The target was an HTH iclR-type domain-containing protein from Bacillales.

Target sequence: MNNNSISKAFAVLRAFIDEQPQWGVNELARYLQIPPSTLHRILTVLRDENILSVDEQTKRYKIGTELIRLSTKNIKNNREG

Starting minibinder sequence: RERERESSESERERERIVLRRLLRAVSGLGSKVRAKVRAEFLEVWDALKRRYGDDATGLLVRIARIIERLAAADQ

Backbone model:
């Protein structure tokens, strides 16, 4: 069912929580079976609110570490991250 | 020995506030949408708490805010 943006936002969030912590846009679009342009719009909204962040080097999205106290906070200076 | 509530009372207060705001924001979309949003948000909440504990609260607040914005656009 092509539901509104609310349903798609939850599907994106569950993919980061339940499946894997980092995704590229095309990879996630295939997993969720939605168009990459639609997914990119949702990811942009989530990044705007700091729910997700994007690694500048890899272009992969991940849950925003600024809102989560993780021991991985030091990864920002590590390009492997 | 120290009190080891793990901020249970503070977390419950934040949880109640966040959920109340979210449900109020989506109530105009009908009872089916509200029930679905409640169920999905609580599932996300539980999963994030299992993985990140109390550190997930800030993330959950922002997730609720996104849903509220999307609900307002759907009016």
């Amino acid at each position: 069912m092509n539901n509104n943006s609310i349903s798609k936002a939850f599907a994106v969030l569950r993919a980061f929580i339940d499946e894997q912590p980092q995704w590229g846009v095309n990879e996630l679009a295939r997993y969720l079976q939605i168009p990459p342009s639609t997914l990119h719009r949702i990811l942009t909204v989530l990044r705007d609110e700091n729910i997700l962040s994007v690694d500048e080097q890899t272009k992969r999205y991940k849950i925003g570490t600024e809102l989560i106290r993780l021991s991985t906070k030091n990864i920002k200076n590590n390009r492997e991250g | 020995r120290e009190r080891e509530r793990e901020s249970s009372e503070s977390e419950r207060e934040r949880e109640r506030i966040v959920l109340r705001r979210l449900l109020r924001a989506v109530s105009g979309l009908g009872s089916k949408v509200r029930a679905k949003v409640r169920a999905e948000f609580l599932e996300v909440w539980d999963a994030l708490k299992r993985r990140y504990g109390d550190d997930a609260t800030g993330l959950l607040v922002r997730i609720a805010r996104i849903i509220e914005r999307l609900a307002a656009a759907d009016q």

All structures and binding outcomes here were predicted by computation, and none was measured in an assay.

## Mutant 1: V33→R/I66→M

Binder V33, in helix 2, had no consistent target contact, while I66, in helix 3, lay against target V45, L46, E49 and I51. The mutant ranked higher than the starting design and became the parent sequence. R33 reached target N3, and M66 exchanged target E49 for A9. Flexible methionine may have suited this nonpolar patch, although either mutation could have been responsible.

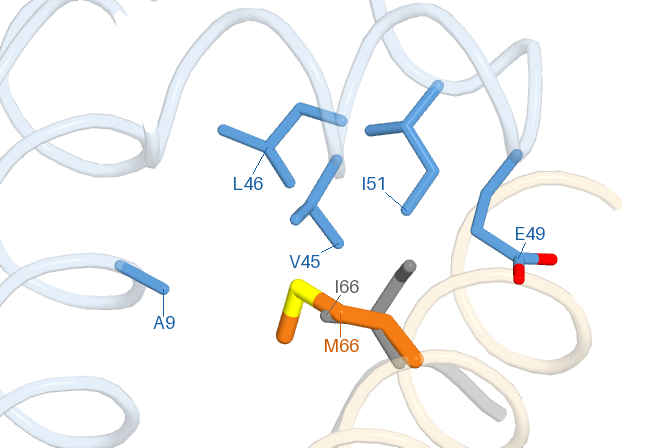
I66→M beside target A9, V45, L46, E49 and I51, with the old side chain gray, the new one orange and target residues blue. Only one of the repeated predictions is pictured each time, with dashes for its possible hydrogen bonds; only those that persist from model to model count as bonds in the text.

## Mutant 2: E40→I/R62→Q

Binder E40 hydrogen-bonded to target S7 and leaned on F10; binder R62 rested on target I51. Predicted affinity decreased, and the mutant was dropped. I40 retained only target F10, Q62 added target E49, and binder I63 moved off target L13 and I51. Isoleucine's side chain cannot hydrogen-bond, which plausibly contributed.

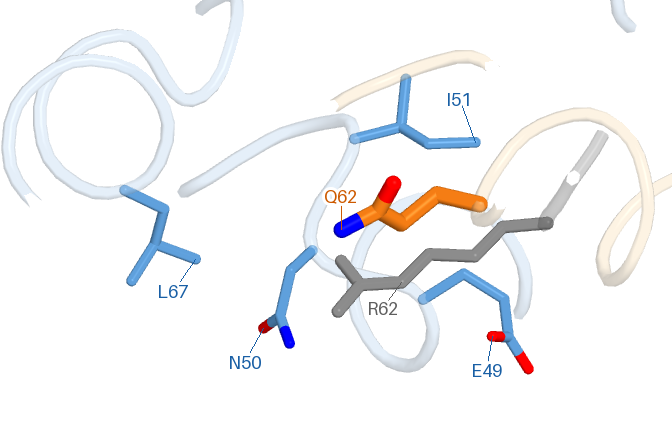
R62→Q near target E49, N50, I51 and L67.

## Mutant 3: E43→D/L70→H

Binder E43 grazed target R14, and binder L70 sat against target I6 and V45. The pair was predicted to be tolerated but was not adopted. D43 formed a salt bridge with target R14, while H70 kept leucine's partners and added target M1. The cost of desolvating the charges may have offset the bridge.

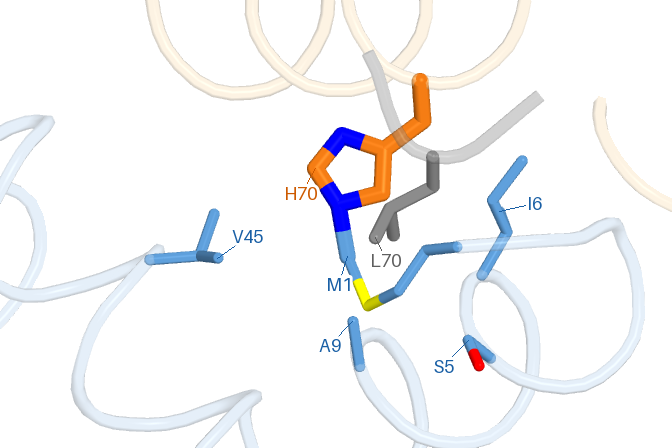
L70→H among target M1, I6 and V45.

## Mutant 4: R65→Q/D74→L

In binder helix 3, R65 brushed target E49, while D74 touched target N2 and hydrogen-bonded to the N3 backbone. A predicted loss left the parent sequence unchanged. Q65 had no steady partner, and L74 lay against target M1 and N2 without the hydrogen bond. Losing polar interactions at either site could have explained the result.

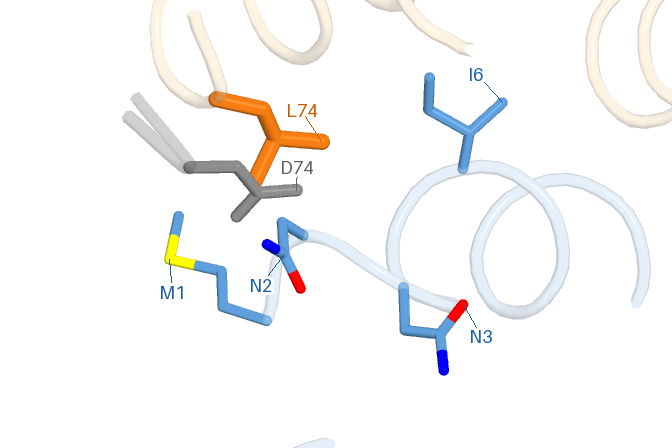
D74→L beside target M1, N2, N3 and I6.

## Mutant 5: R62→L/L70→G

Binder R62 contacted target I51, and binder L70 covered target I6 and V45. This mutant ranked far lower and was discarded. L62 met target N50 and I51, but G70 only skimmed target M1. Glycine removed side-chain packing and probably loosened helix 3, though the arginine replacement may also have mattered.

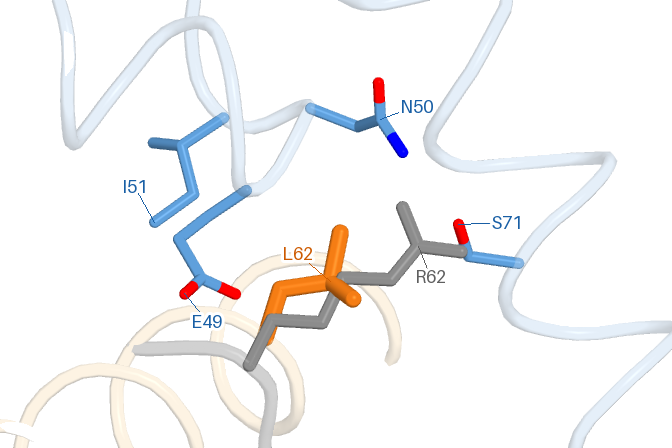
R62→L near target E49, N50 and I51, with the old binder superimposed on the new pose.

## Mutant 6: R33→L/L59→F

Binder R33 touched target N3, while binder L59 nestled against target I51 and I63. The prediction was essentially unchanged, and the parent sequence stayed. L33 still met target N3, and F59 spread further onto target G64, L67 and I68. The site apparently had room for an aromatic ring, but wider contact brought the pair no net advantage.

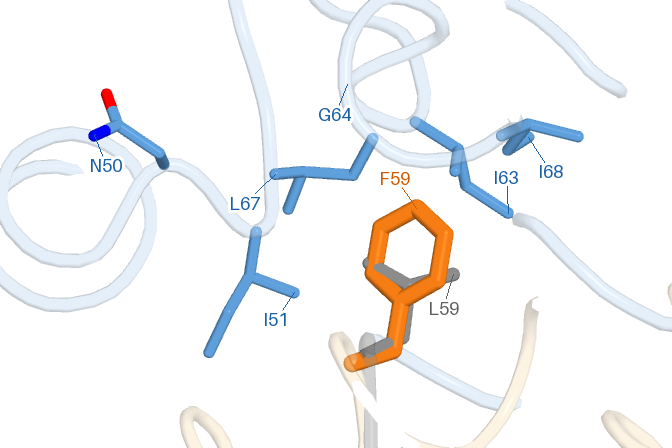
L59→F among target I51, I63, G64, L67 and I68.

## Mutant 7: E40→N/I63→Y

Binder E40 engaged target S7 and F10, and binder I63 fitted against target L13 and I51. The predicted loss was large, so neither mutation was kept. N40 hydrogen-bonded to target R14 instead of S7, and Y63 traded target I51 for F10. Tyrosine may have been too bulky or polar here, compounding the lost serine bond.

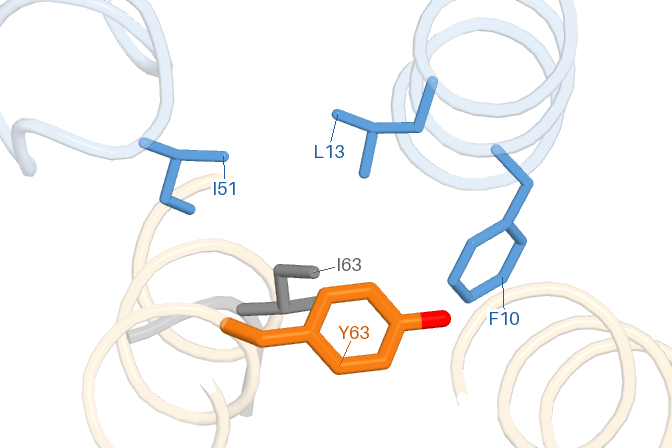
I63→Y with target F10, L13 and I51.

## Mutant 8: E40→I/E43→Q

Both glutamates lay in binder helix 2, E40 against target S7 and F10, and E43 at the fringe of target R14. The mutant came out behind in the prediction and was set aside. Q43 hydrogen-bonded to target R14, but I40 again lacked the S7 bond, and binder I63 shifted as in mutant 2. That repetition suggested E40→I was the cause.

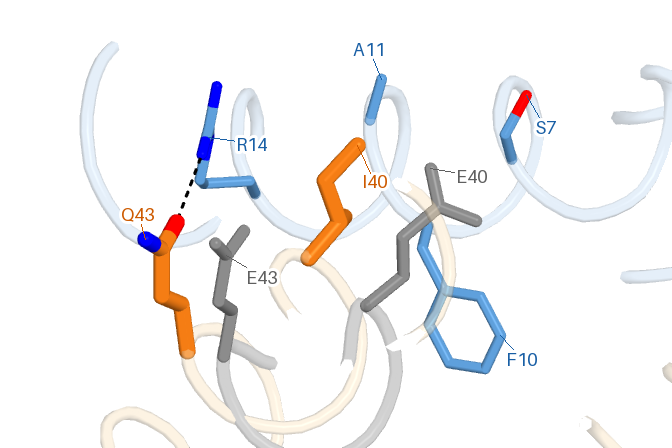
E40→I/E43→Q facing target S7, F10, A11 and R14.

## Mutant 9: E43→L/I67→F

Binder E43 scarcely reached target R14, whereas binder I67 pressed against target I6 and F10. Predicted affinity decreased sharply, and the parent sequence was retained. Both new residues kept the same partners, so the contacts did not explain the drop. Crowding by the rigid phenylalanine ring was one possibility.

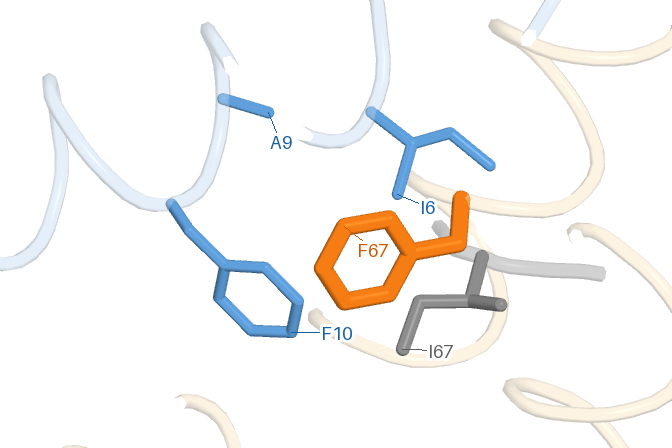
I67→F beside target I6, A9 and F10.

## Mutant 10: I63→H/R65→E

Binder I63 lay on target L13 and I51, with binder R65 lightly touching target E49. The combination was predicted to be severely damaging and was rejected. No reliable bound arrangement emerged, leaving the new contacts unknown. Histidine may have been too polar for the hydrophobic patch, and E65 may have repelled target E49.

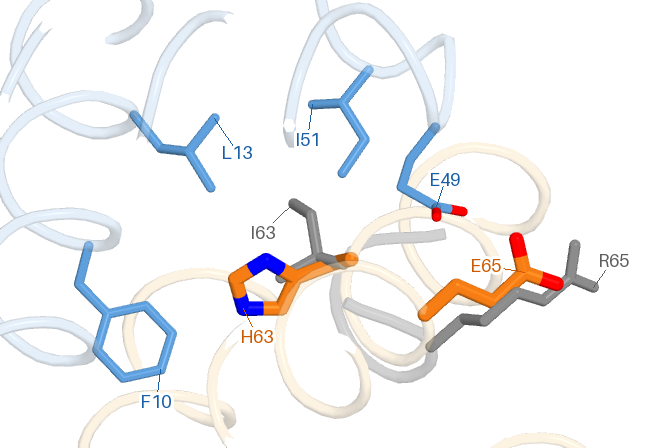
I63→H/R65→E with target F10, L13, E49 and I51.

## Mutant 11: A47→L/L59→H

Binder A47 just reached target I17, and binder L59 contacted target I51 and I63. The mutant ranked lower and went no further. L47 settled on target I17, while H59 shifted to target L67, L70 and S71, hydrogen-bonding to the L67 backbone. That bond probably did not repay the loss of leucine's hydrophobic contacts.

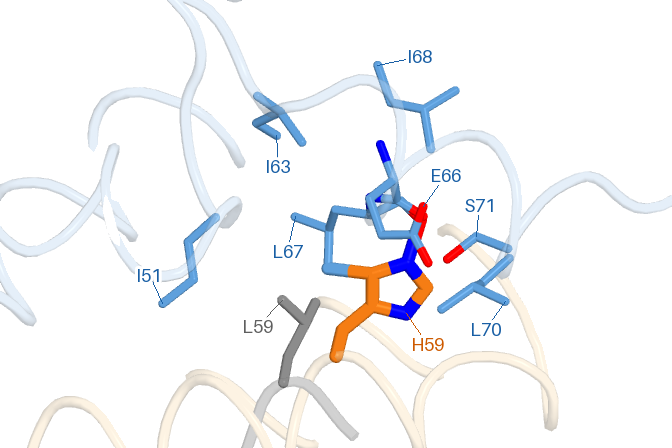
L59→H among target I51, I63, L67, L70 and S71.

## Mutant 12: V44→L/I67→V

Binder V44 touched target F10, and binder I67 spanned target I6 and F10. The mutant came out level in the prediction and was not carried forward. L44 extended to target L13 and R14, while V67 kept isoleucine's partners. Fuller packing at one position may have balanced a smaller side chain at the other.

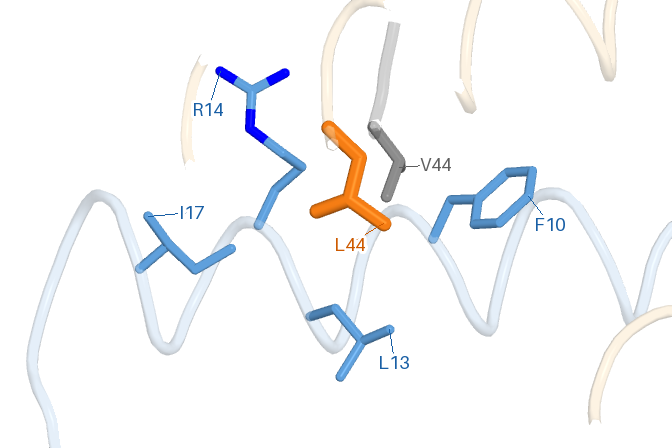
V44→L facing target F10, L13, R14 and I17.

## Mutant 13: F41→R/D74→E

Binder F41 rested on target F10, and binder D74 held target N2 and the N3 backbone. The outcome was a predicted loss, and the parent sequence stood. R41 remained on target F10, which binder E40 no longer touched, and E74 only grazed target S5. A charge may have disturbed the packing around the target's ring, though the two effects were not separated.

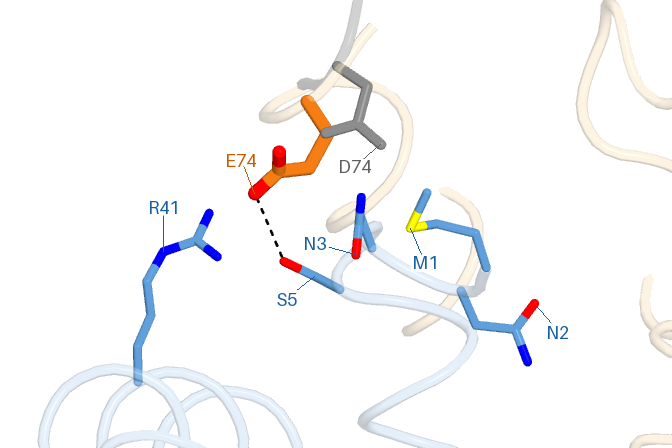
D74→E near target M1, N2, N3 and S5.

## Mutant 14: R1→S/V44→L

R1, at the binder's N-terminus, had no lasting target contact, and V44 met only target F10. Predicted affinity increased, making this the new parent sequence. S1 stayed off the interface, while L44 covered target F10, L13 and I17. Leucine's longer hydrophobic reach was the likelier cause, hinting that I67→V had masked it in mutant 12, but an indirect effect of R1→S remained possible.

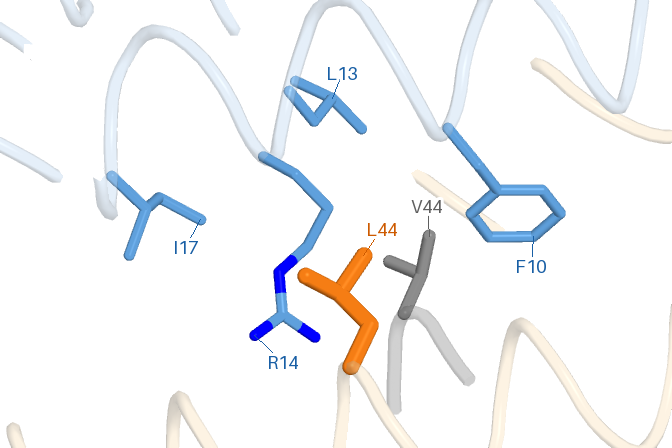
V44→L alongside target F10, L13, R14 and I17.

## Mutant 15: A56→Q/D74→E

Binder A56, in the loop before helix 3, had no regular partner, and D74 now only brushed target N2 and N3. The pair was predicted to be advantageous, and both mutations entered the parent sequence. Q56 skimmed target I68, while E74 lay against target N2 and hydrogen-bonded to S5. Glutamate's extra length may have helped, depending on context, since it formed no such bond in mutant 13.

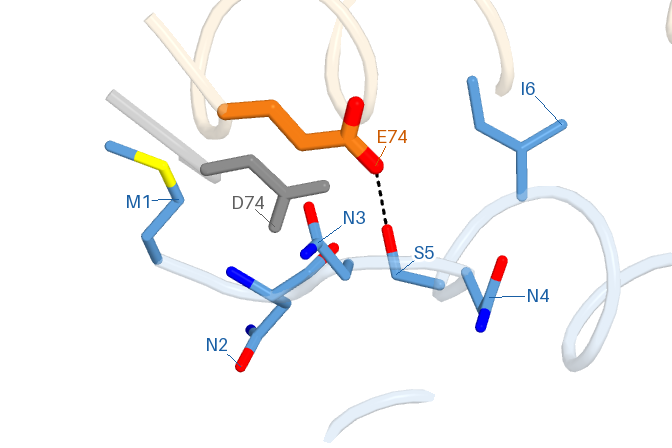
D74→E beside target N2, N3, S5 and I6.

## Mutant 16: L59→Q/R69→N

Binder L59 sat against target I51 and L67, and binder R69 formed salt bridges with target D48 and E49. The mutant ranked lower and was not retained. Q59 made only glancing contacts, and N69 hydrogen-bonded to target E49 alone. Weaker hydrophobic packing, lost charge pairing or both probably accounted for this.

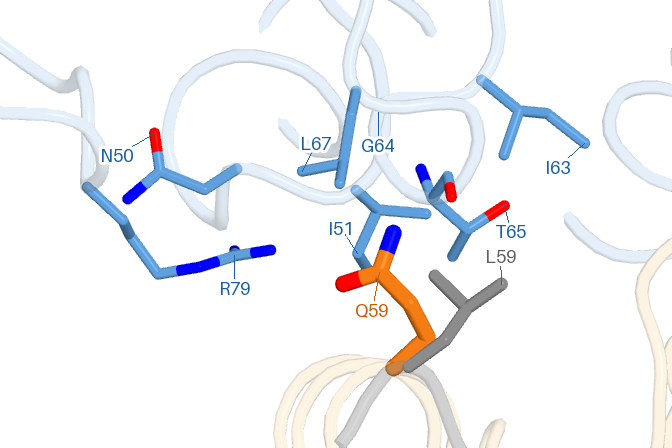
L59→Q among target N50, I51, I63, G64 and L67.

## Final design and target preferences

Mutant 15 was the best design overall and ranked far higher than the start. It carried R1→S/V33→R/V44→L/A56→Q/I66→M/D74→E.

Final sequence: SERERESSESERERERIVLRRLLRAVSGLGSKRRAKVRAEFLELWDALKRRYGDDQTGLLVRIARMIERLAAAEQ

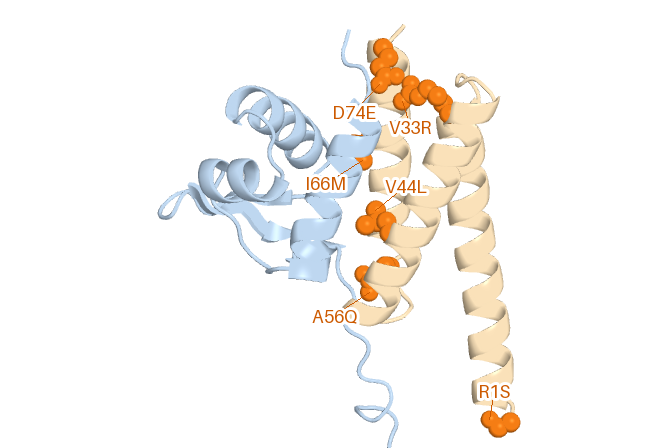
The final complex, with the target pale blue, the binder pale orange and side chains that differ from the start as orange spheres.

The predictions favored a hydrophobic face built from binder helices 2 and 3. Binder V37, F41, L44 and I67 surrounded target F10, with L44 also reaching target L13 and I17. Binder L59 and I63 covered target I51, M66 met target A9 and L46, and binder L70 rested on target I6.

Around this face, they favored polar side chains with specific partners: binder E40 and E74 hydrogen-bonding to target S7 and S5 respectively, R62 bonding to the target E49 backbone, and R65 and R69 complementing the acidic patch at target D48 and E49.

Because mutations came in pairs, individual preferences remained inferences. Binder F59 and H70 appeared tolerated. The predictions argued against replacing binder E40 or R62, and against arginine at binder position 41, polar residues at 59, tyrosine or histidine at 63, phenylalanine at 67 and glycine at 70.